Student: The target is a helix-turn-helix transcriptional regulator from Enterobacteriaceae.

Target sequence: MSGILLSQLPKDIPASPLISVKELAILLGRKPQTIRKWLCQNSLPEGLPRPRKLNNKNCWLRTDIESFIAAMFSSNSNF

Starting binder: SEKEVKKIIKSIKKLKKKYDKIIDEEEKNGKYSEEEDKKIQLGFKKIKKILKILIKKNPKVKKKLEKILDKVKWFLDDD

The predicted pose of the binder on its target:
């Protein structure tokens, strides 16, 4: 069990190219309701693109979210 | 009727203000009430159904109602 977990860590398995509201909340350290409020009120943080609706679910490209996080983290770490 | 539409818009604004307050308080306190989030989502699902009916019955305010419906749909992450 342990050896399998080490060789198959989740970060080594390709993630879905799409990020849901729930996953975005985890990545940003926020609650899902906060992200839904941002979408409803068109008040997303600067640089975070609006999602697409896919099967009535809000979805983002993982690469777009990774770029957003990298940009925000770089800015905050300098100041 | 126009009176009914005005009452529904007022109710939606009041509910959105309540959402903002709950969400902001939970962010401050590091807490998340899944039960409260579910209640809010059910409320918006009911509002969505009402808005769809009102749009069919009230063509003169269709554009205004569709803008509100779009915001409600962005909050909802299902159907």
């Amino acid at each position: 069990m342990s050896g399998i977990l080490l060789s198959q860590l989740p970060k080594d398995i390709p993630a879905s190219p799409l990020i849901s509201v729930k996953e975005l909340a985890i990545l940003l350290g926020r609650k899902p309701q906060t992200i839904r409020k941002w979408l409803c009120q068109n008040s997303l943080p600067e640089g975070l693109p609006r999602p697409r609706k896919l099967n009535n679910k809000n979805c983002w490209l993982r690469t777009d979210i990774e770029s957003f996080i990298a940009a925000m983290f770089s800015s905050n770490s300098n100041f | 009727s126009e009176k009914e539409v005005k009452k529904i818009i007022k109710s939606i604004k009041k509910l959105k203000k309540k959402y903002d307050k709950i969400i902001d308080e939970e962010e401050k306190n590091g807490k998340y009430s899944e039960e409260e989030d579910k209640k809010i989502q059910l409320g918006f699902k009911k509002i969505k159904k009402i808005l769809k009916i009102l749009i069919k019955k009230n063509p003169k305010v269709k554009k205004k109602l569709e803008k509100i419906l779009d915001k409600v749909k962005w909050f909802l992450d299902d159907d």

Tutor: Every structure and effect on binding here is a computed prediction, plausible perhaps, but not measured.

Student: What does p.Asp20His do in the first trial?

Tutor: Binder Asp20, in helix 1, rests against target Lys37 and hydrogen-bonds to target Gln41. The variant scores below the start and has no reliably predicted pose. Losing a negative charge beside the lysine may matter in this sequence.

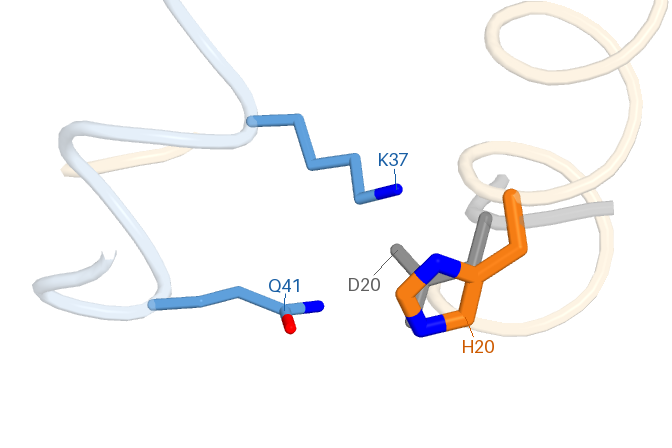
The p.Asp20His variant on the earlier pose, with the old side chain gray, the new one orange, and target Lys37 and Gln41 blue. Dashes in these pictures mark polar contacts in a single prediction; some don't hold up in repeat predictions, and the text doesn't count them.

Student: And p.Asp20Asn/p.Lys31Asn/p.Glu34Lys?

Tutor: Besides Asp20, this changes binder Lys31, which grazes the target's own Lys31, and binder Glu34, which has no lasting contact. It also scores below the start, with its placement uncertain. The added net positive charge may suit this basic site poorly.

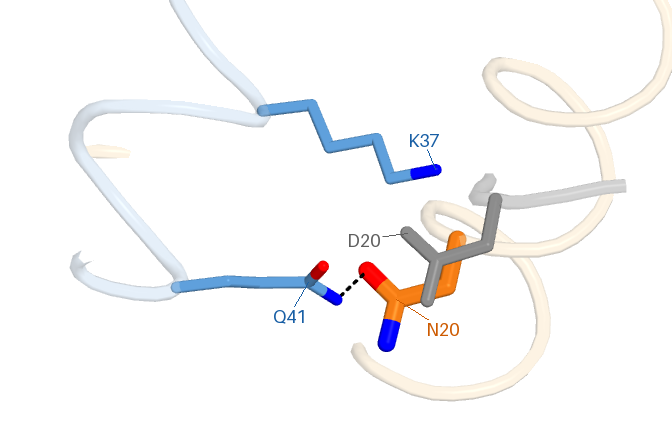
The p.Asp20Asn substitution beside target Lys37 and Gln41.

Student: What about p.Asp20His/p.Gln41Tyr?

Tutor: The histidine now comes with a change to binder Gln41, in helix 2, which brushes target Arg36. The pair scores below the start. No dependable pose emerges, so the tyrosine does not rescue the histidine here.

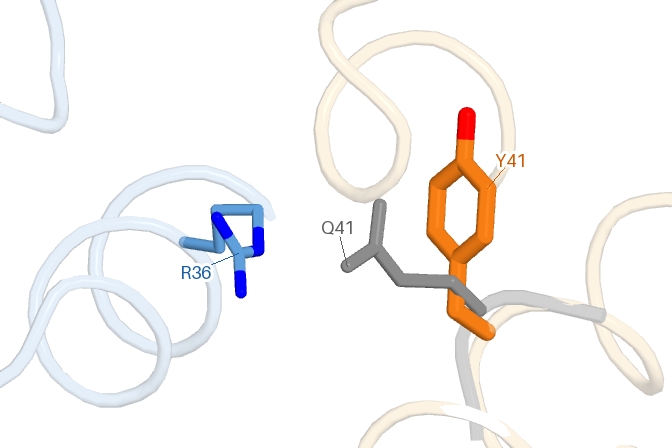
The p.Gln41Tyr substitution, overlaid on the earlier pose, near target Arg36.

Student: How does p.Ser33Asp fare?

Tutor: Binder Ser33 lies in a loop and has no regular partner on the target. This trial scores below the start and leaves the docking unclear. The contacts do not explain why.

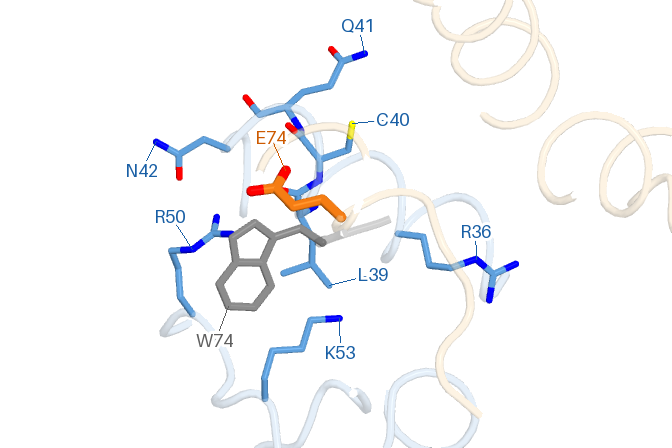
The p.Glu27Asp/p.Trp74Glu trial is represented by p.Trp74Glu on the earlier pose, near target Leu39, Arg50 and Lys53.

Student: Just before that trial comes p.Glu27Asp/p.Trp74Glu. What happens there?

Tutor: Binder Glu27 forms a salt bridge with target Arg30 and a hydrogen bond with Thr34. Binder Trp74, in helix 3, lies against target Leu39, Arg50, Pro51, Lys53 and Asn58. Like p.Ser33Asp, this scores below the start, without a trustworthy pose. Shorter reach at 27 or a charge beside the leucine could be responsible.

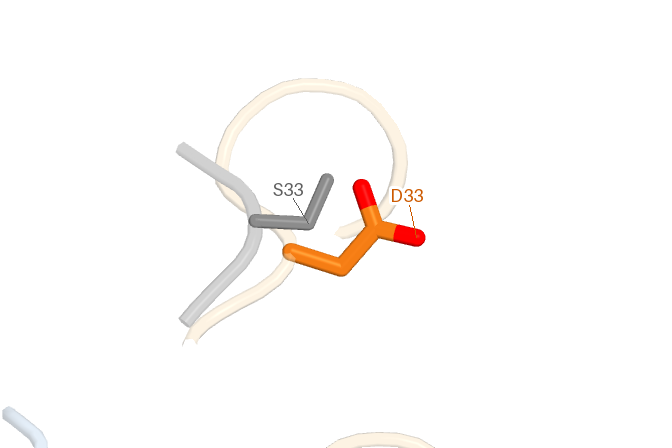
The p.Ser33Asp variant on the earlier pose, with no target residue near enough to draw.

Student: What comes of p.Lys16Met/p.Gln41Tyr?

Tutor: Binder Lys16 only skims target Cys40, as binder Gln41 does target Arg36. The result scores above the start and becomes the working design. Met16 stays peripheral, while Tyr41 settles against the arginine, plausibly a favorable pairing of ring and cation. Binder Asp37 trades its salt bridge to target Arg36 for contacts with Gln33, which binder Glu26 and Tyr32 release. Neither substitution is tested alone.

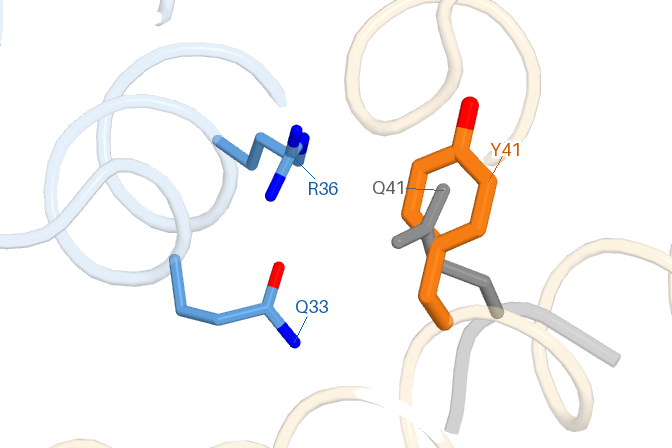
The p.Gln41Tyr substitution with target Gln33 and Arg36.

Student: On that background, what about p.Tyr32Gln/p.Asp77Gln?

Tutor: Binder Tyr32 leans on target Lys31, and binder Asp77 touches target Lys57 and hydrogen-bonds to Asn58. The variant scores about level with the working design and is not kept. Gln32 disengages and Gln77 shifts to target Val21. New salt bridges from binder Glu26 and Asp37 to target Lys31 may compensate.

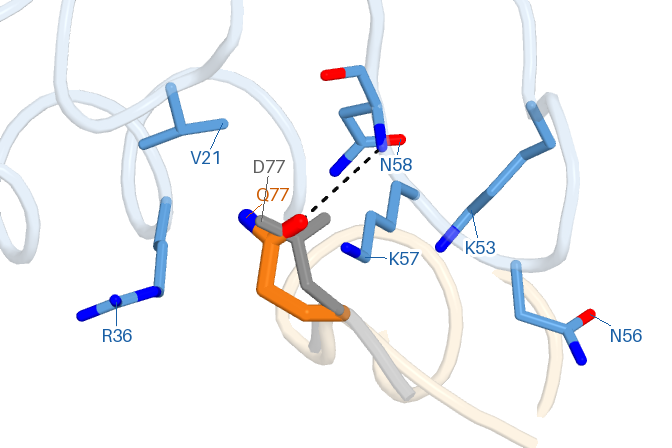
The p.Asp77Gln substitution among target Val21, Lys57 and Asn58.

Student: And p.Asp24Lys/p.Asp37Asn?

Tutor: Binder Asp24 makes a salt bridge with target Lys37, while binder Asp37 contacts target Gln33. This scores below the working design. Asn37 still meets the glutamine, but Lys24 hardly reaches the lysine, and binder Glu27 loses its bridge to target Arg30. Removing acids opposite basic residues is the likely cost.

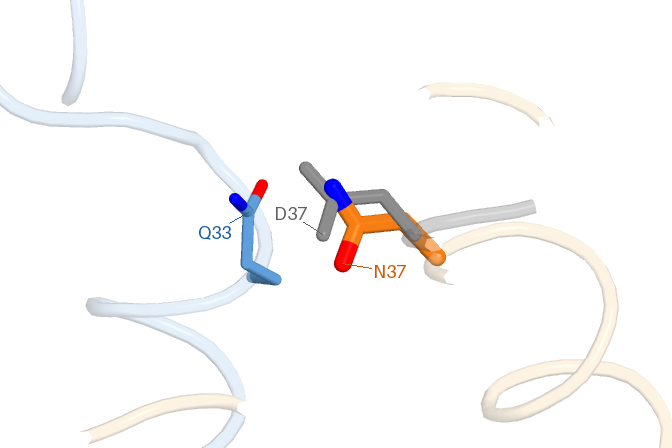
The p.Asp37Asn substitution next to target Gln33.

Student: What does p.Met16Val/p.Trp74Tyr give?

Tutor: Binder Met16 is at the edge of target Cys40, and Trp74 covers the patch around target Leu39. The pair scores far below the working design, with no reliable placement. Keeping an aromatic ring at 74 is not enough here, though valine, a poor helix former, may share the blame.

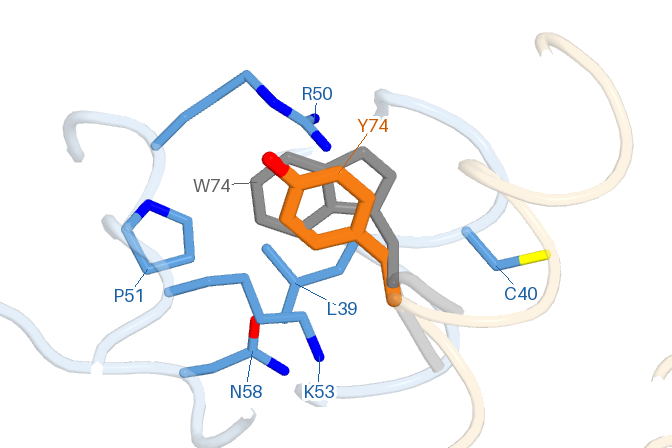
The p.Trp74Tyr substitution facing target Leu39, Arg50, Pro51 and Lys53.

Student: How about p.Ile23Val/p.Trp74Tyr/p.Phe75Trp?

Tutor: Along with Trp74, this alters binder Ile23, which touches target Gln33 and Lys37, and binder Phe75, which nestles among target Gln33, Arg36, Lys37 and Cys40. It scores far below the working design, and the pose is unresolved. A larger ring at 75 may not fit, but its effect is not isolated.

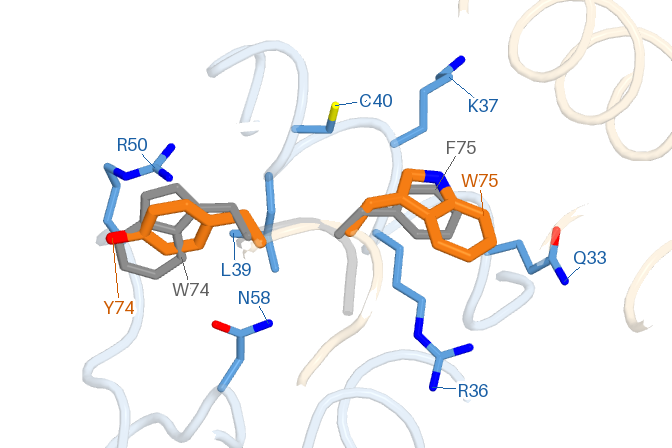
The p.Trp74Tyr/p.Phe75Trp substitutions with target Arg36, Lys37, Leu39 and Cys40.

Student: What happens with p.Lys73Glu/p.Trp74Gly?

Tutor: Binder Lys73 and Trp74 hydrogen-bond through their backbones to target Lys53 and Asn58, respectively. The variant scores roughly even with the working design, which stays. Both bonds survive, and although the ring's contacts vanish, binder Phe44 and Lys71 now meet target Cys40. The large side chain appears dispensable.

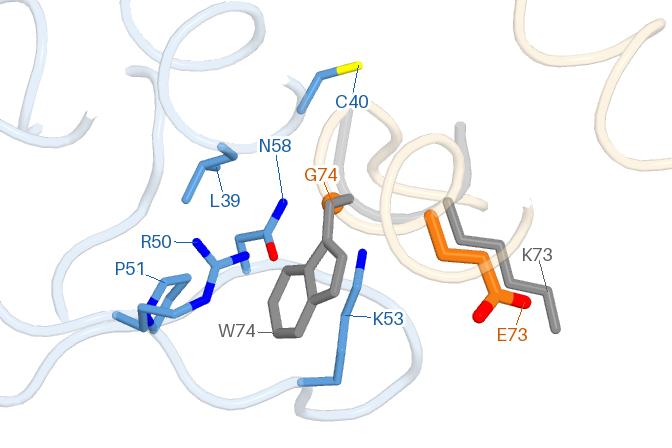
The p.Lys73Glu/p.Trp74Gly substitutions near target Leu39, Lys53 and Asn58.

Student: And p.Phe75Glu alone?

Tutor: Binder Phe75 sits on the target helix from Gln33 to Cys40. Its replacement scores far below the working design, leaving no credible pose. Despite the nearby positive charges, this spot probably needs a nonpolar surface against the cysteine and the carbon stems of target Arg36 and Lys37.

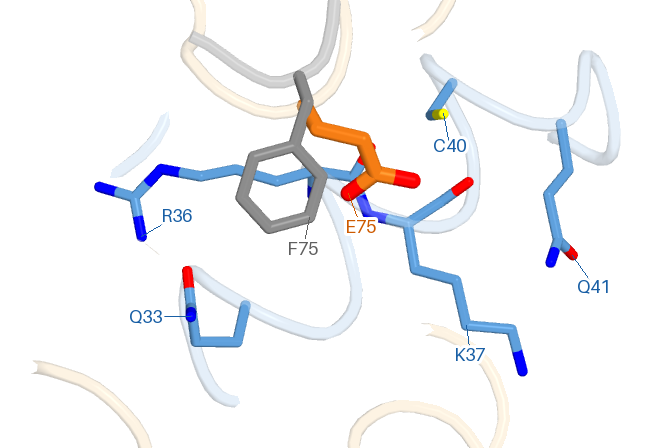
The p.Phe75Glu variant on the earlier pose, with target Gln33, Arg36, Lys37 and Cys40.

Student: What about p.Asp20His/p.Lys71Val?

Tutor: Binder Asp20 hydrogen-bonds to target Gln41, and binder Lys71 just reaches target Cys40. The trial scores about the same as the working design and is set aside. His20 lies against target Lys37, Cys40 and Gln41, and Val71 against Cys40, yet the added contacts bring no net gain.

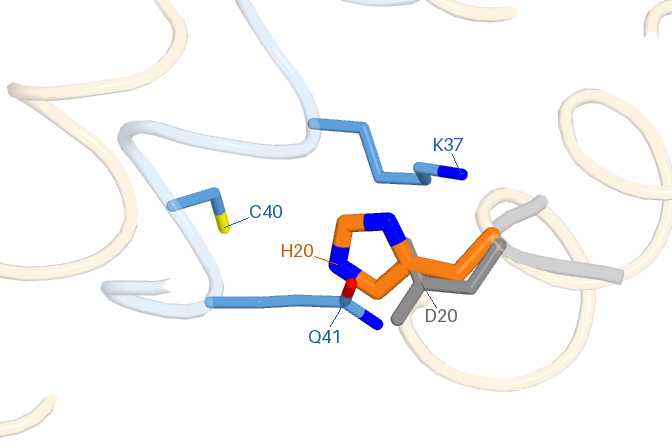
The p.Asp20His substitution beside target Lys37, Cys40 and Gln41.

Student: And p.Asp24Tyr/p.Trp74Lys/p.Phe75Trp?

Tutor: Binder Asp24 pairs with target Lys37, while Trp74 and Phe75 cover target Leu39 and Cys40. This combination scores far below the working design and cannot be placed with confidence. A lost salt bridge, an added positive charge and crowding at 75 are all possible causes.

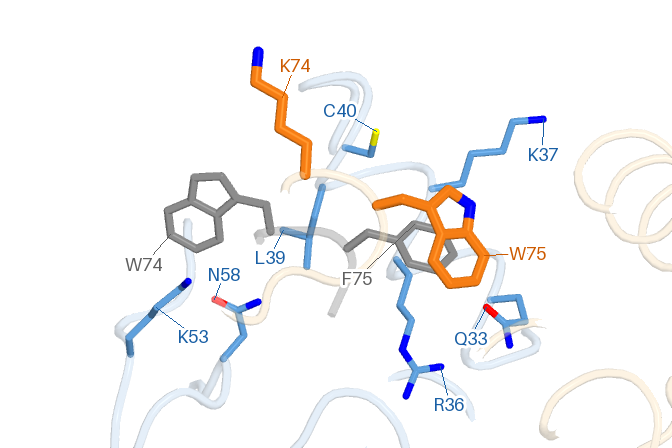
The p.Trp74Lys/p.Phe75Trp substitutions among target Arg36, Lys37, Leu39 and Lys53.

Student: How does p.Tyr41Ser/p.Trp74Ser/p.Leu76Ser do?

Tutor: Binder Tyr41 rests on target Arg36, Trp74 covers the Leu39 patch, and Leu76 bonds through its backbone to target Lys53. The serines score below the working design. That backbone bond persists, and Ser41 and Ser74 hydrogen-bond to target Gln33 and Arg50, respectively. These polar contacts may not repay the lost packing, perhaps especially on Arg36.

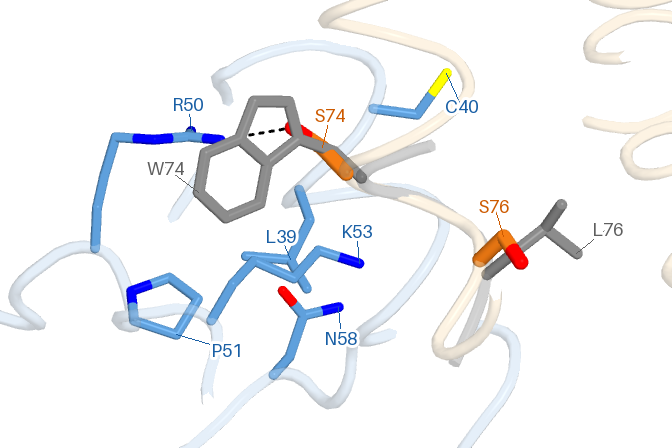
The p.Trp74Ser/p.Leu76Ser substitutions with target Leu39, Arg50, Lys53 and Asn58.

Student: What of p.Lys73Arg/p.Asp77Thr?

Tutor: The backbone of binder Lys73 bonds to target Lys53, and binder Asp77 bonds to target Asn58. The variant scores on a par with the working design and is not adopted. Both new residues make only glancing contact, and backbone bonds from binder 74, 76 and 78 disappear. The contacts do not explain why this costs so little.

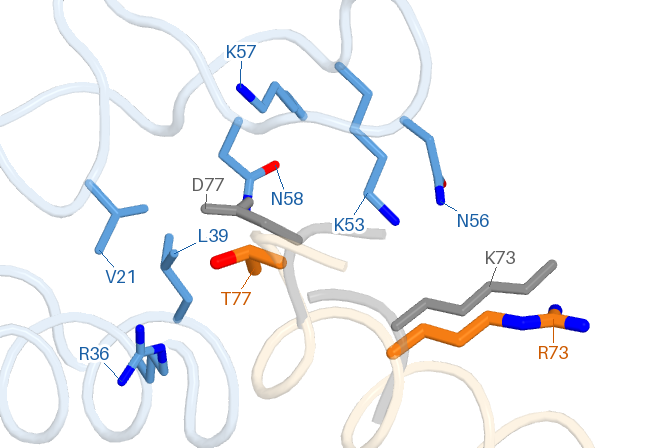
The p.Lys73Arg/p.Asp77Thr substitutions near target Lys53, Asn56, Lys57 and Asn58.

Student: What does p.Asp20His do alone on the working design?

Tutor: Here binder Asp20 touches and hydrogen-bonds to target Gln41. The variant scores far above the working design and replaces it. His20 spans target Lys37, Cys40 and Gln41, and binder Asp37 gains a salt bridge to target Lys31. The same substitution hurts the starting design, so the ring's broader contact seems to help only once Met16 and Tyr41 are present. The comparison also suggests that Val71 cancels this benefit.

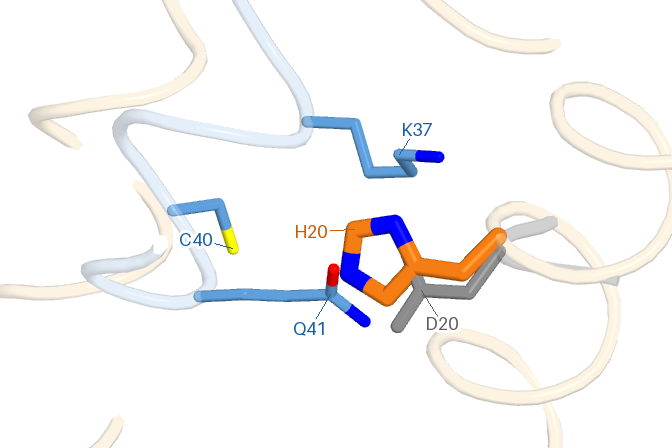
The p.Asp20His substitution with target Lys37, Cys40 and Gln41.

Student: And p.Ile55Val/p.Val61Phe/p.Trp74Ala?

Tutor: Binder Ile55 and Val61 have no sustained target contact, whereas Trp74 covers the Leu39 patch. This scores above the working design, and all three substitutions carry forward. Ala74 keeps the contact with target Leu39 and the backbone bond to Asn58, though binder Asp37 loses its new bridge and Phe75 leaves target Gln33. Alanine may support the helix with less bulk, but the other two changes could contribute through the fold.

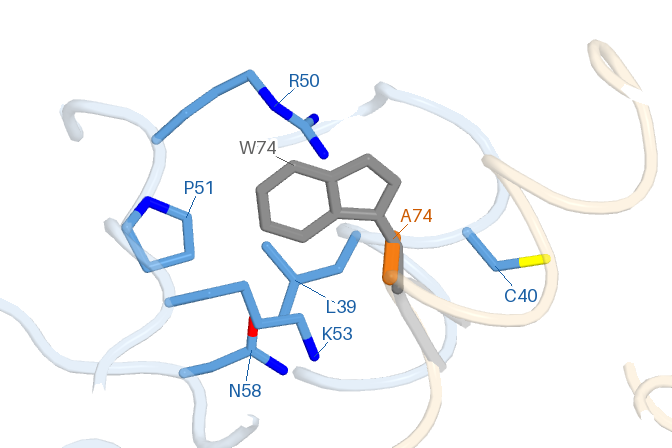
The p.Trp74Ala substitution facing target Leu39, Arg50 and Asn58.

Student: What about p.Tyr32Trp/p.Asp77Leu?

Tutor: Binder Tyr32 meets target Lys31, and Asp77 engages target Lys57 and Asn58. The pair scores far below the working design. Trp32 keeps its partner, while Leu77 moves against target Lys53 and Asn56 and bonds to Asn58 through its backbone. Binder 73, 76 and 78 lose backbone bonds. Leucine may distort the tail, but similar losses are tolerated with Thr77, so they cannot be the whole explanation.

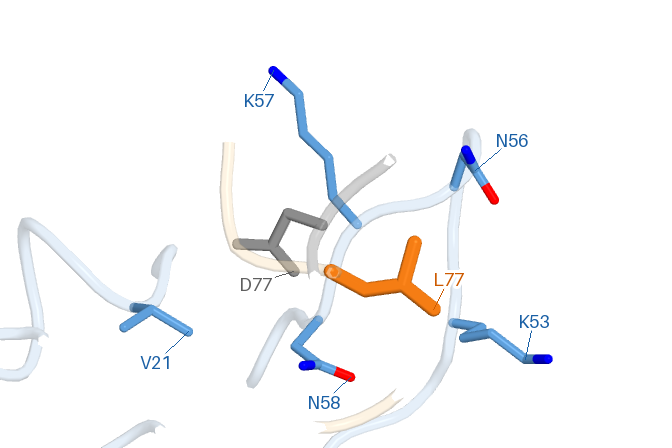
The p.Asp77Leu substitution among target Lys53, Asn56, Lys57 and Asn58.

Student: Which design is best overall?

Tutor: The one carrying p.Lys16Met/p.Asp20His/p.Gln41Tyr/p.Ile55Val/p.Val61Phe/p.Trp74Ala. It scores far above the start, with a confidently predicted interface.

Its sequence: SEKEVKKIIKSIKKLMKKYHKIIDEEEKNGKYSEEEDKKIYLGFKKIKKILKILVKKNPKFKKKLEKILDKVKAFLDDD

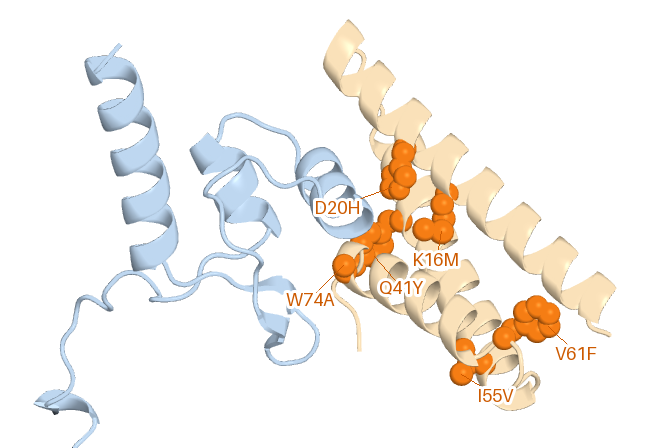
The final complex, with the target pale blue, the binder pale orange and the changed side chains as orange spheres.

Student: So what does this target want from a binder?

Tutor: The predictions favor rings and nonpolar side chains along the target helix from Gln33 to Gln41. Binder Phe75 sits centrally, joined by Ile23, Phe44 and Tyr41, and by His20 when Met16 and Tyr41 accompany it. They also favor acids at binder 24 and 27, facing target Lys37 and Arg30. The binder's tail meets target Lys53, Asn56 and Asn58 largely through its backbone, with alanine sufficient at 74 and a polar residue the safer choice at 77.

The clearest thing to avoid is glutamate at 75. Tryptophan at 75, tyrosine or a charge at 74, lysine at 24 and leucine at 77 also look unfavorable, though each appears only alongside other substitutions.